The target is a DUF1579 domain-containing protein from Alphaproteobacteria: MRSVALSLSAGLLSVLCSGAATAQAEPLAESLVGTWTCESREGENDVAMTLNYRRSDDWLIGEMKEDNGAALLDVWLDEGPNALVLRRILSYDATIEMTVVQESPTWLKLQGEMHHTLGSTAKVREEIRFTGTEAFHAVWEADSGDGWELILVRNCKRI

The starting design is a 63-residue minibinder: MSKVYIPLALARIFVYIIMSKKYGNVDKDLVREVFRPYDKDKDGLITYEDFIEAKDEVAELLQ

Predicted structure:
């Protein structure tokens, strides 16, 4: 039964190969690239806007447009292993920085902070879920220190 | 020029945080009731100007 002992050596090699291959997988955030029609529903009315993501070298840049200007500007930057960061500027004097804290083949979970120029800071989290290549929805929540509250849900379809 | 809009839920959260720092225990239902008349279109958005006005109204009620 000496062949069984040699089989354990092969197990060590497969662990090394698995780790390396997994570390090189393309980030799910690249699936945002393109143009989307997004809807936010609160109350009785849908609010529809256009969202565009493009890759510019190391930056994944997103813009949501209304009238003559963007309602938000996103920059995703991969700052190293386990350090994919989203920075967001909002038209109502708020900024967000979030890090991807969990990733699967079809969803991302982000956590971080939002700051308003009036001095308030809130914890924020966002979950982005893809349905194939043509749709995603994003759930955006904030915590004032007294529990998580829903801010909005955005449902987006690729144009 | 278009107006700047903010999600109603977020505006309430910001006011709650600001007022809790200043006054301590703030009733979230009080903040919610002050904001209720500002979402006239029922789309869950309010103007930035209305957000500031509602903030001042909450502050007055807490004094």

The site lies across several target strands and their loops. It offers nonpolar side chains (Y92, M114, L118, W140, I151), a run of small residues from G119 to A122, and acids such as D93, D146 and E149. The binder meets it with its first strand, three helices and loops. All structures here are modelled, and every effect on binding comes from a computed interface score, with nothing measured.

Binder L10, in the first helix, packs against target Y92, M114 and I151. What does L10K do?

Prediction: The mutant ranks worse than the start. The binder adopts a different pose, with K10 against target I89 and T95 and hydrogen-bonded to T117. The original nonpolar patch probably cannot accommodate a charge.

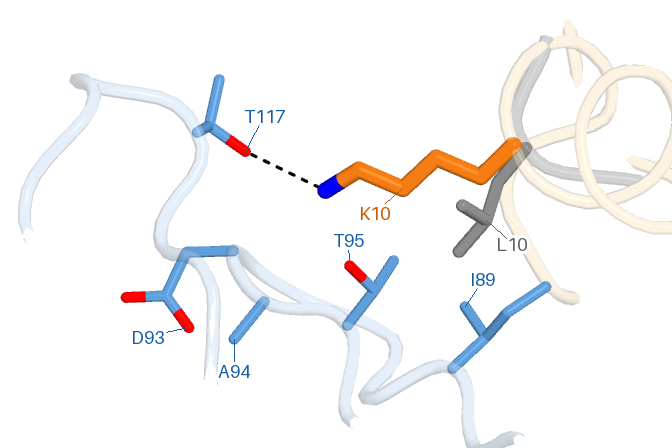
L10K near target I89, T95 and T117, with the old binder laid onto the new pose, the old side chain gray, the new one orange and target residues blue. Throughout, dashed lines are the polar contacts of just the one model drawn; the text counts only contacts that most of the models share.

Binder I6, on the first strand, rests on target Y92; F14, in the first helix, meets target M114 and H116; and K28, in the second, bonds with target S144, D146 and E149. How does I6L/F14Y/K28V fare?

Prediction: It is far inferior by the score, with no reliable pose. Losing lysine's salt bridges or burying a hydroxyl could be responsible.

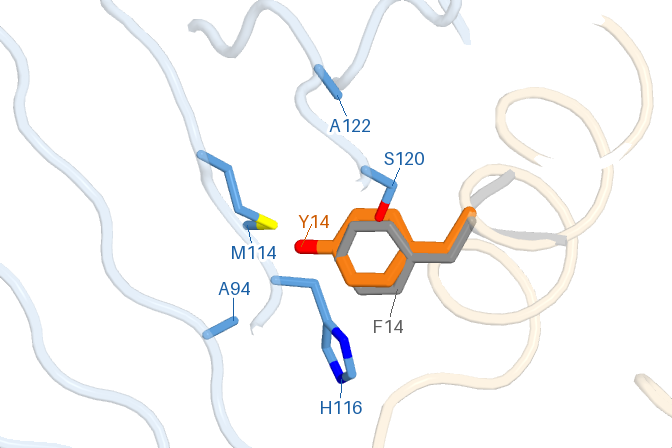
F14Y overlaid on the earlier pose, near target M114 and H116.

Binder V4, in the opening loop, touches target S91 and Y92. In the first helix, I17 lies on target S120, A122 and S144, and I18 on L118 and S120. What comes of V4I/I17N/I18L?

Prediction: The calculation strongly favors it, and it becomes the best design so far. I4 keeps the same partners, N17 hydrogen-bonds to the backbone of target T121, and L18 packs on S120. Binder F14 also gains a backbone hydrogen bond to S120. Satisfying this polar stretch may help, though the three replacements share the credit.

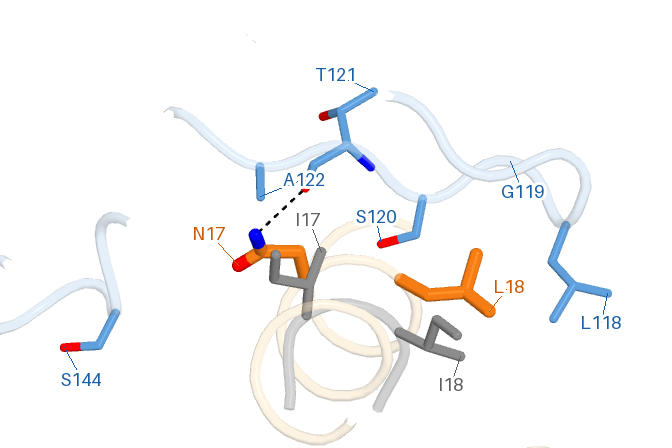
I17N/I18L beside target L118, S120, T121 and A122.

Binder I4 covers target S91 and Y92, first-helix I13 meets target A142, S144 and E149, and K28 pairs with target D146. What about I4V/I13A/K28I?

Prediction: This mutant ranks far below the best design so far and cannot be placed confidently. Reduced packing and a lost salt bridge are both plausible causes.

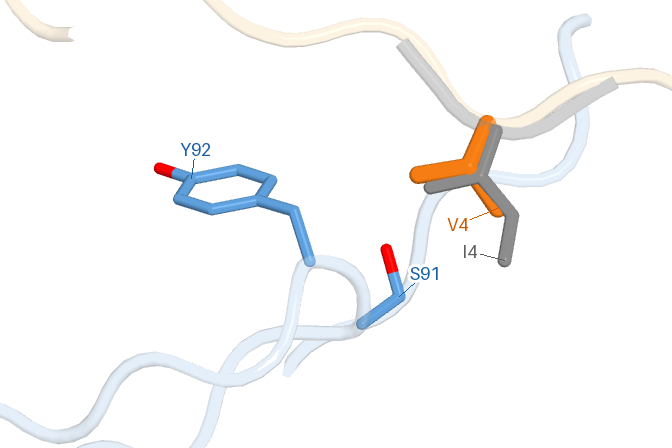
I4V overlaid on the earlier pose, near target S91 and Y92.

Binder P7, on the first strand, contacts target Y92 and I151; helical A9 touches target E149; and L45, on the second strand, touches target E42. Where does P7D/A9V/L45D land?

Prediction: Far lower by the score, without a dependable pose. One new aspartate would face nonpolar surface and the other an acid, and either may be costly.

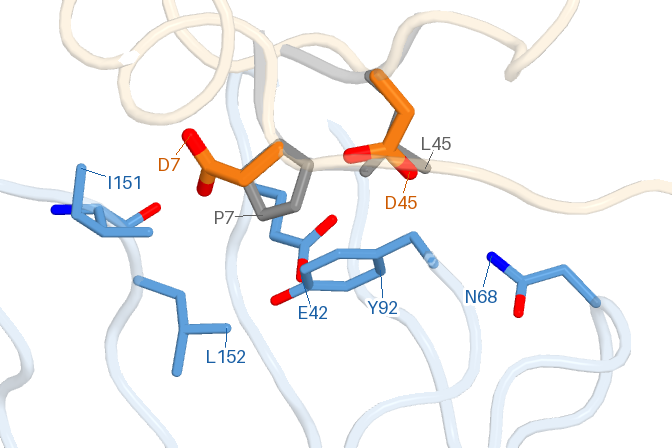
P7D/L45D overlaid on the earlier pose, near target E42, Y92 and I151.

Binder I6 leans on target Y92. Does I6M change anything?

Prediction: The ranking is about the same, so isoleucine stays. Methionine also packs on Y92, suggesting that the ring accepts more than one nonpolar shape.

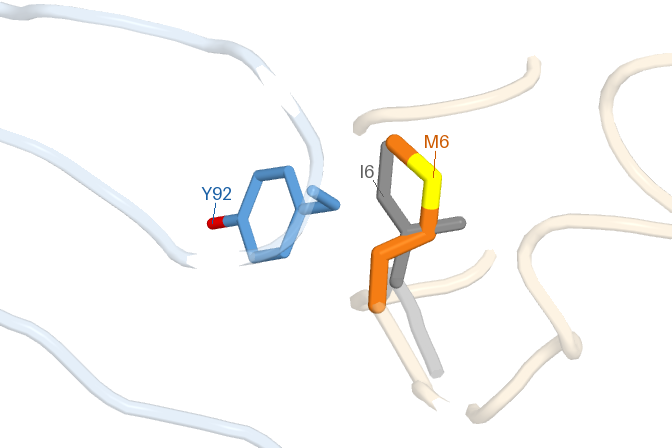
I6M beside target Y92.

Binder L18 sits against target S120. What happens with L18I, a return to the starting residue?

Prediction: It is disfavored by the calculation. I18 reaches target L118 as well, but binder F14 loses its backbone hydrogen bond to S120, and I13 leaves target A142. Branching close to the backbone may shift how the helix sits.

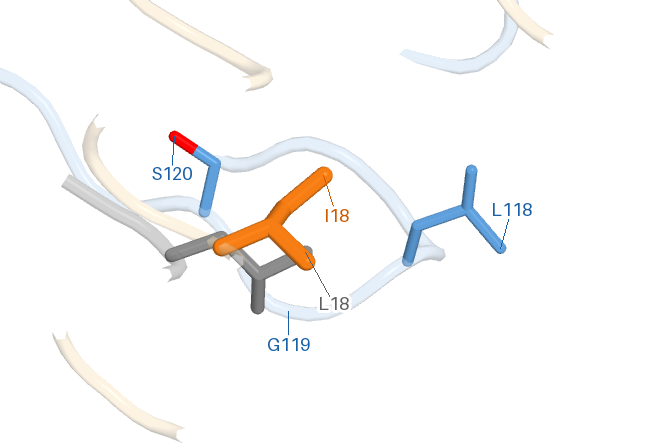
L18I beside target L118, G119 and S120.

Binder D43, in a loop, touches target N45. What is the effect of D43N?

Prediction: The score is essentially level, and aspartate is retained. N43 only grazes target E42, so this peripheral charge seems to matter little.

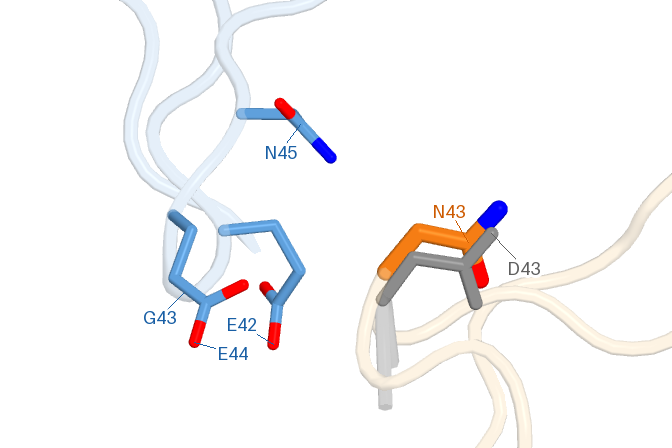
D43N near target E42, E44 and N45.

Binder I4 contacts target S91 and Y92, R12 in the first helix forms a salt bridge with target E149, and loop residue D41 brushes target N45. How does I4L/R12K/D41L compare?

Prediction: It ranks worse. L4 keeps both partners, but neither K12 nor L41 holds a steady contact. The missing salt bridge is a likely contributor, although it is not tested alone here.

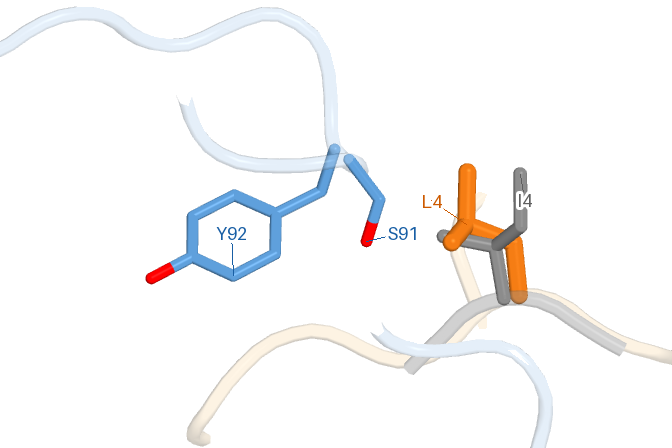
I4L beside target S91 and Y92.

Binder K3, in the opening loop, skims target N68; P7 packs on target Y92 and I151; and K28 pairs with target D146. What follows from K3S/P7R/K28E?

Prediction: The mutant is heavily disfavored, and its pose is uncertain. E28 could repel D146, while R7 would bring charge to a nonpolar contact.

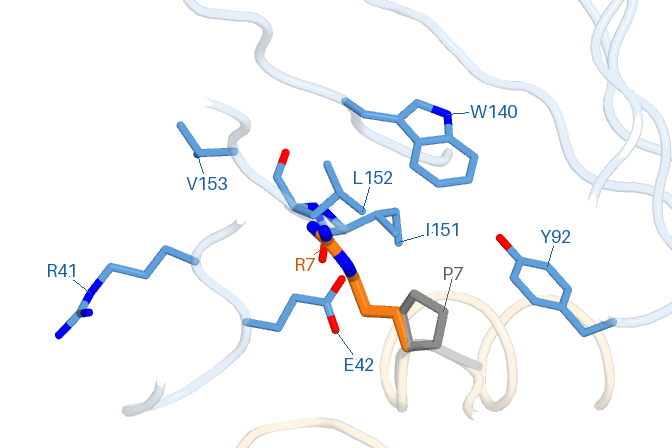
P7R overlaid on the earlier pose, near target Y92, W140 and I151.

Binder L18 touches target S120, R32 in the second helix bridges to target E149, and D41 lightly meets target N45. What does L18F/R32P/D41E give?

Prediction: It ranks much worse, and no convincing pose emerges. Proline removes a salt bridge and may disrupt the helix, though the bulkier F18 could also contribute.

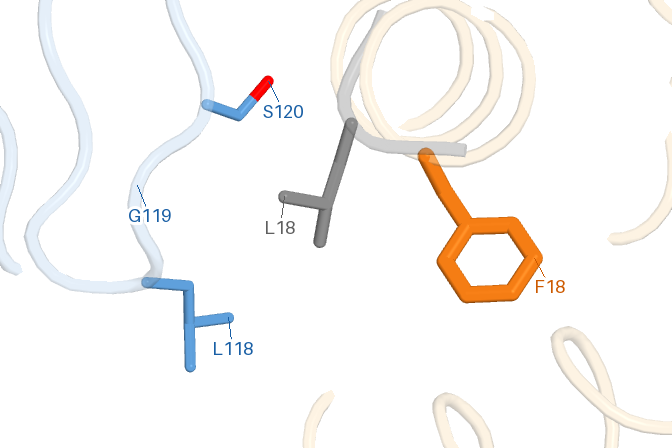
L18F overlaid on the earlier pose, near target L118 and S120.

Binder N17 hydrogen-bonds to the backbone of target T121. How does N17H do?

Prediction: Histidine is inferior by the score. It packs on target A122 and bonds to the backbone of D143 instead, while binder L18 moves from target S120 to L118. The ring probably nudges the helix out of its preferred position.

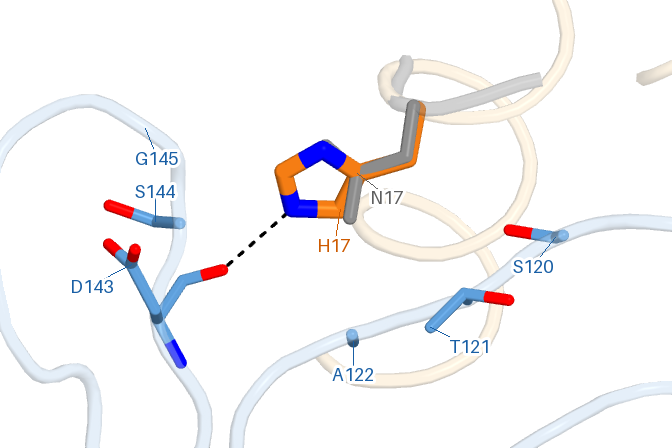
N17H among target T121, A122 and D143.

In the binder's first helix, A9 touches target E149, N17 bonds to T121, and L18 meets S120. What of A9L/N17E/L18M?

Prediction: The calculation puts it far behind and finds no trustworthy pose. Glutamate cannot donate a hydrogen bond as asparagine can, which is one possible cause among three replacements.

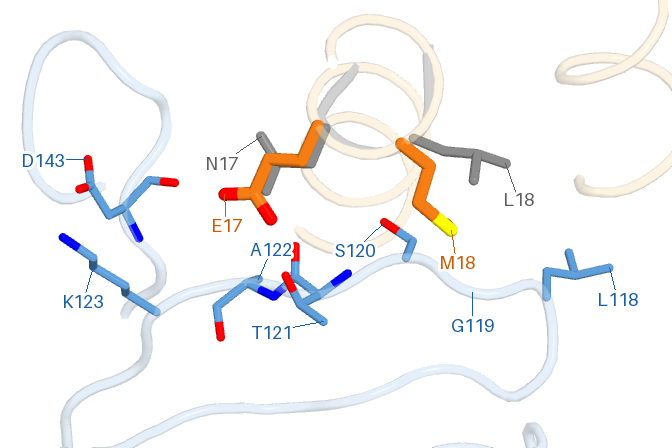
N17E/L18M overlaid on the earlier pose, near target S120, T121 and A122.

Binder L10 nestles among target Y92, M114, W140 and I151, R12 pairs with target E149, and D41 grazes target N45. Where does L10F/R12Y/D41E rank?

Prediction: Far worse, with its placement unresolved. Phenylalanine may crowd the patch, and tyrosine cannot make the salt bridge.

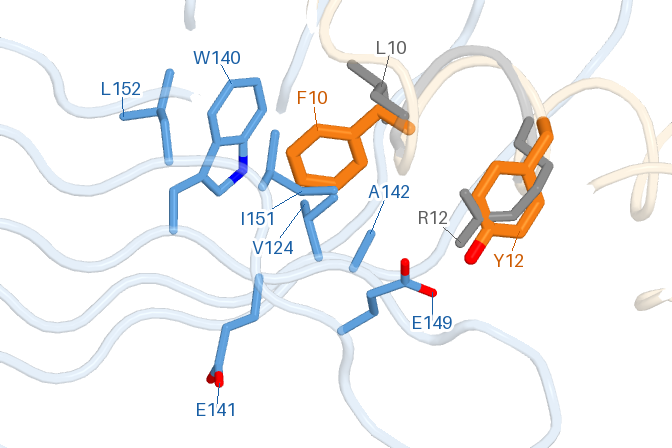
L10F/R12Y overlaid on the earlier pose, near target W140, E149 and I151.

Binder R12 forms its salt bridge with target E149. What does R12E do by itself?

Prediction: It is strongly disfavored, leaving no reliable pose. Attraction presumably turns to repulsion. Together with the lysine and tyrosine mutants, this points to a preference for arginine.

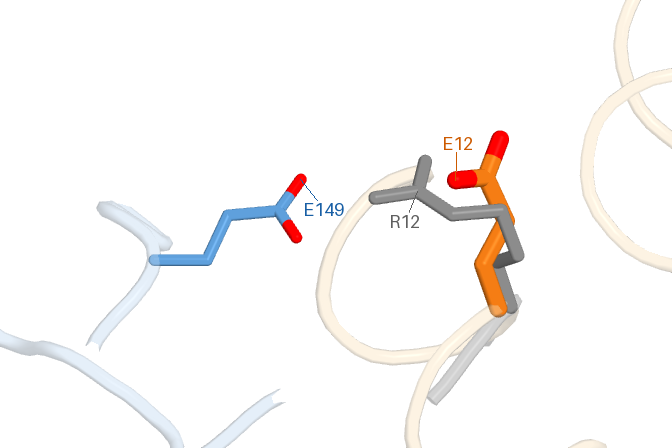
R12E overlaid on the earlier pose, near target E149.

Binder N17 bonds to target T121, D41 brushes target N45, and loop residue K42 shares a backbone hydrogen bond with target E44. How does N17S/D41N/K42E turn out?

Prediction: It is inferior by the score. S17 keeps the T121 bond, but binder F14 and L18 lose their bond and packing, respectively, at target S120. N41 has no steady partner, and E42 of the binder only skims target residues 42 to 44. Either region could account for the decline.

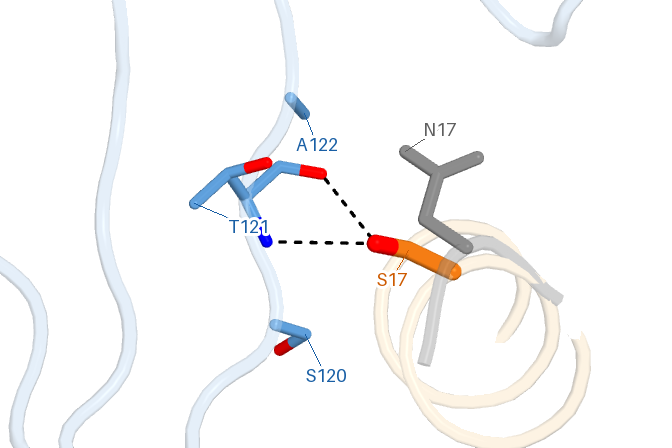
N17S beside target S120, T121 and A122.

Binder F14 packs on target M114, H116, S120 and A122, and its backbone bonds to S120. What results from F14L?

Prediction: The mutant is superior by the score and becomes the best design so far. Leucine keeps all these contacts except A122. It may fit more comfortably than the rigid ring, but the contacts alone do not explain the gain.

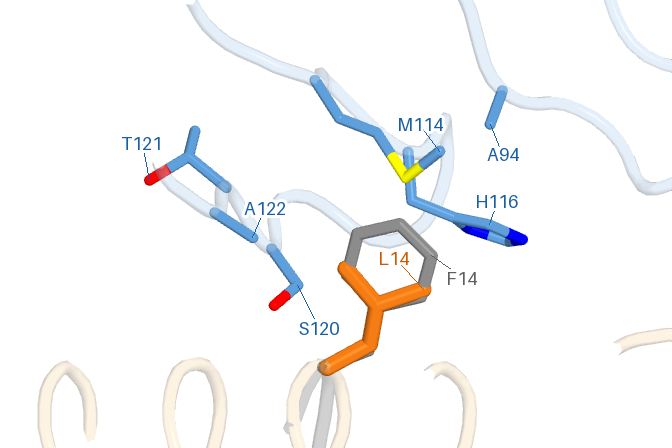
F14L among target M114, H116, S120 and A122.

Binder K3 now has no steady target partner. What does K3P bring?

Prediction: The ranking barely moves, and lysine is kept. Proline makes no lasting contact either, consistent with a position outside the interface.

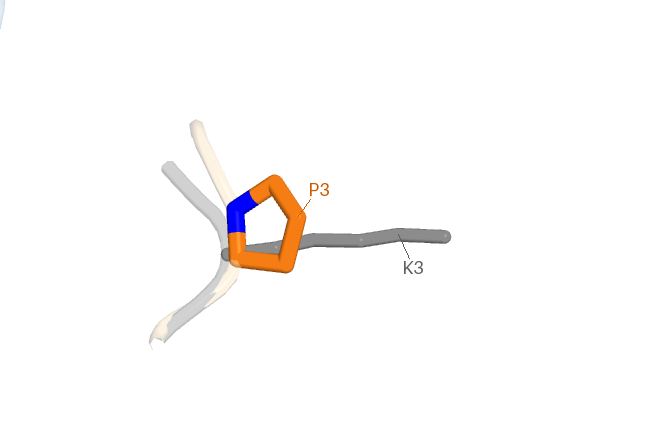
K3P, with no target residue near enough to be drawn.

Binder I6 rests on target Y92, L18 packs on target S120 and bonds to it through the backbone, and K21, in the first helix, grazes target G119. How does I6R/L18R/K21Q fare?

Prediction: It ranks far worse, with no confident placement. Two nonpolar contacts become charged at once, and either could be at fault.

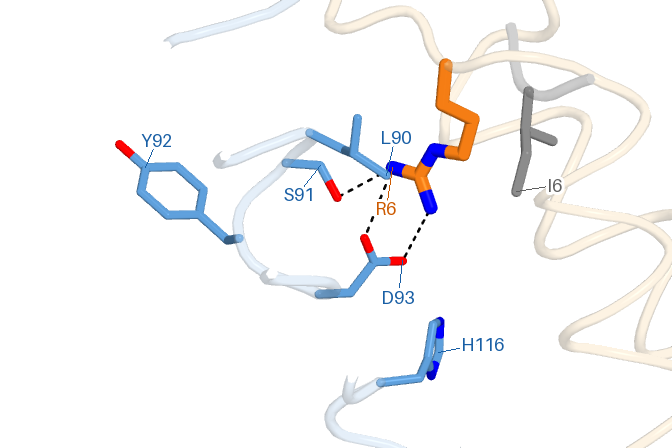
I6R overlaid on the earlier pose, near target Y92, D93 and H116.

The best design overall carries V4I/F14L/I17N/I18L, ranks far above the start and has a confidently predicted interface: MSKIYIPLALARILVYNLMSKKYGNVDKDLVREVFRPYDKDKDGLITYEDFIEAKDEVAELLQ

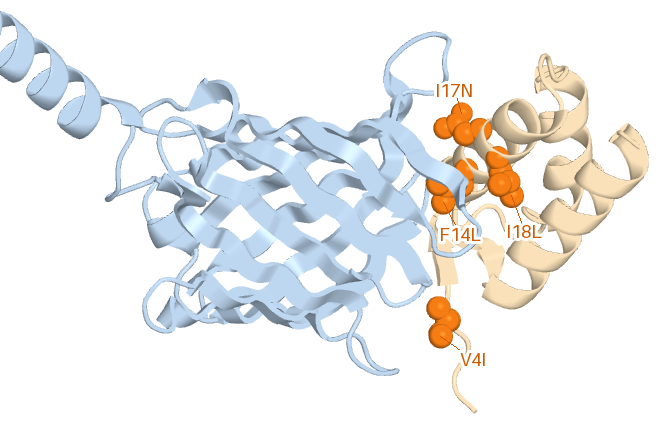
The final complex, with the target pale blue, the binder pale orange and side chains that differ from the start as orange spheres.

For this target, the predictions favor a nonpolar core. Binder I4, I6 and P7 gather around target Y92, L10 covers the M114, W140 and I151 patch, I13 lies on A142, and leucine outranks phenylalanine at binder position 14. Beside target S120 and T121, they favor asparagine at 17 over histidine, and leucine at 18 over isoleucine. They also favor positive charge facing the acids, most clearly binder R12 at target E149 and, on evidence from combined replacements, K28 at D146. Binder Y48, F51, I52 and K55 complete the modelled interface around target D93, H116 and L118, but are untested.

Binder positions 3 and 43 appear tolerant, and 6 accepts methionine. The calculations argue against charge in the nonpolar core, acids facing E149 or D146, and replacements that loosen the first helix's modelled hold on S120.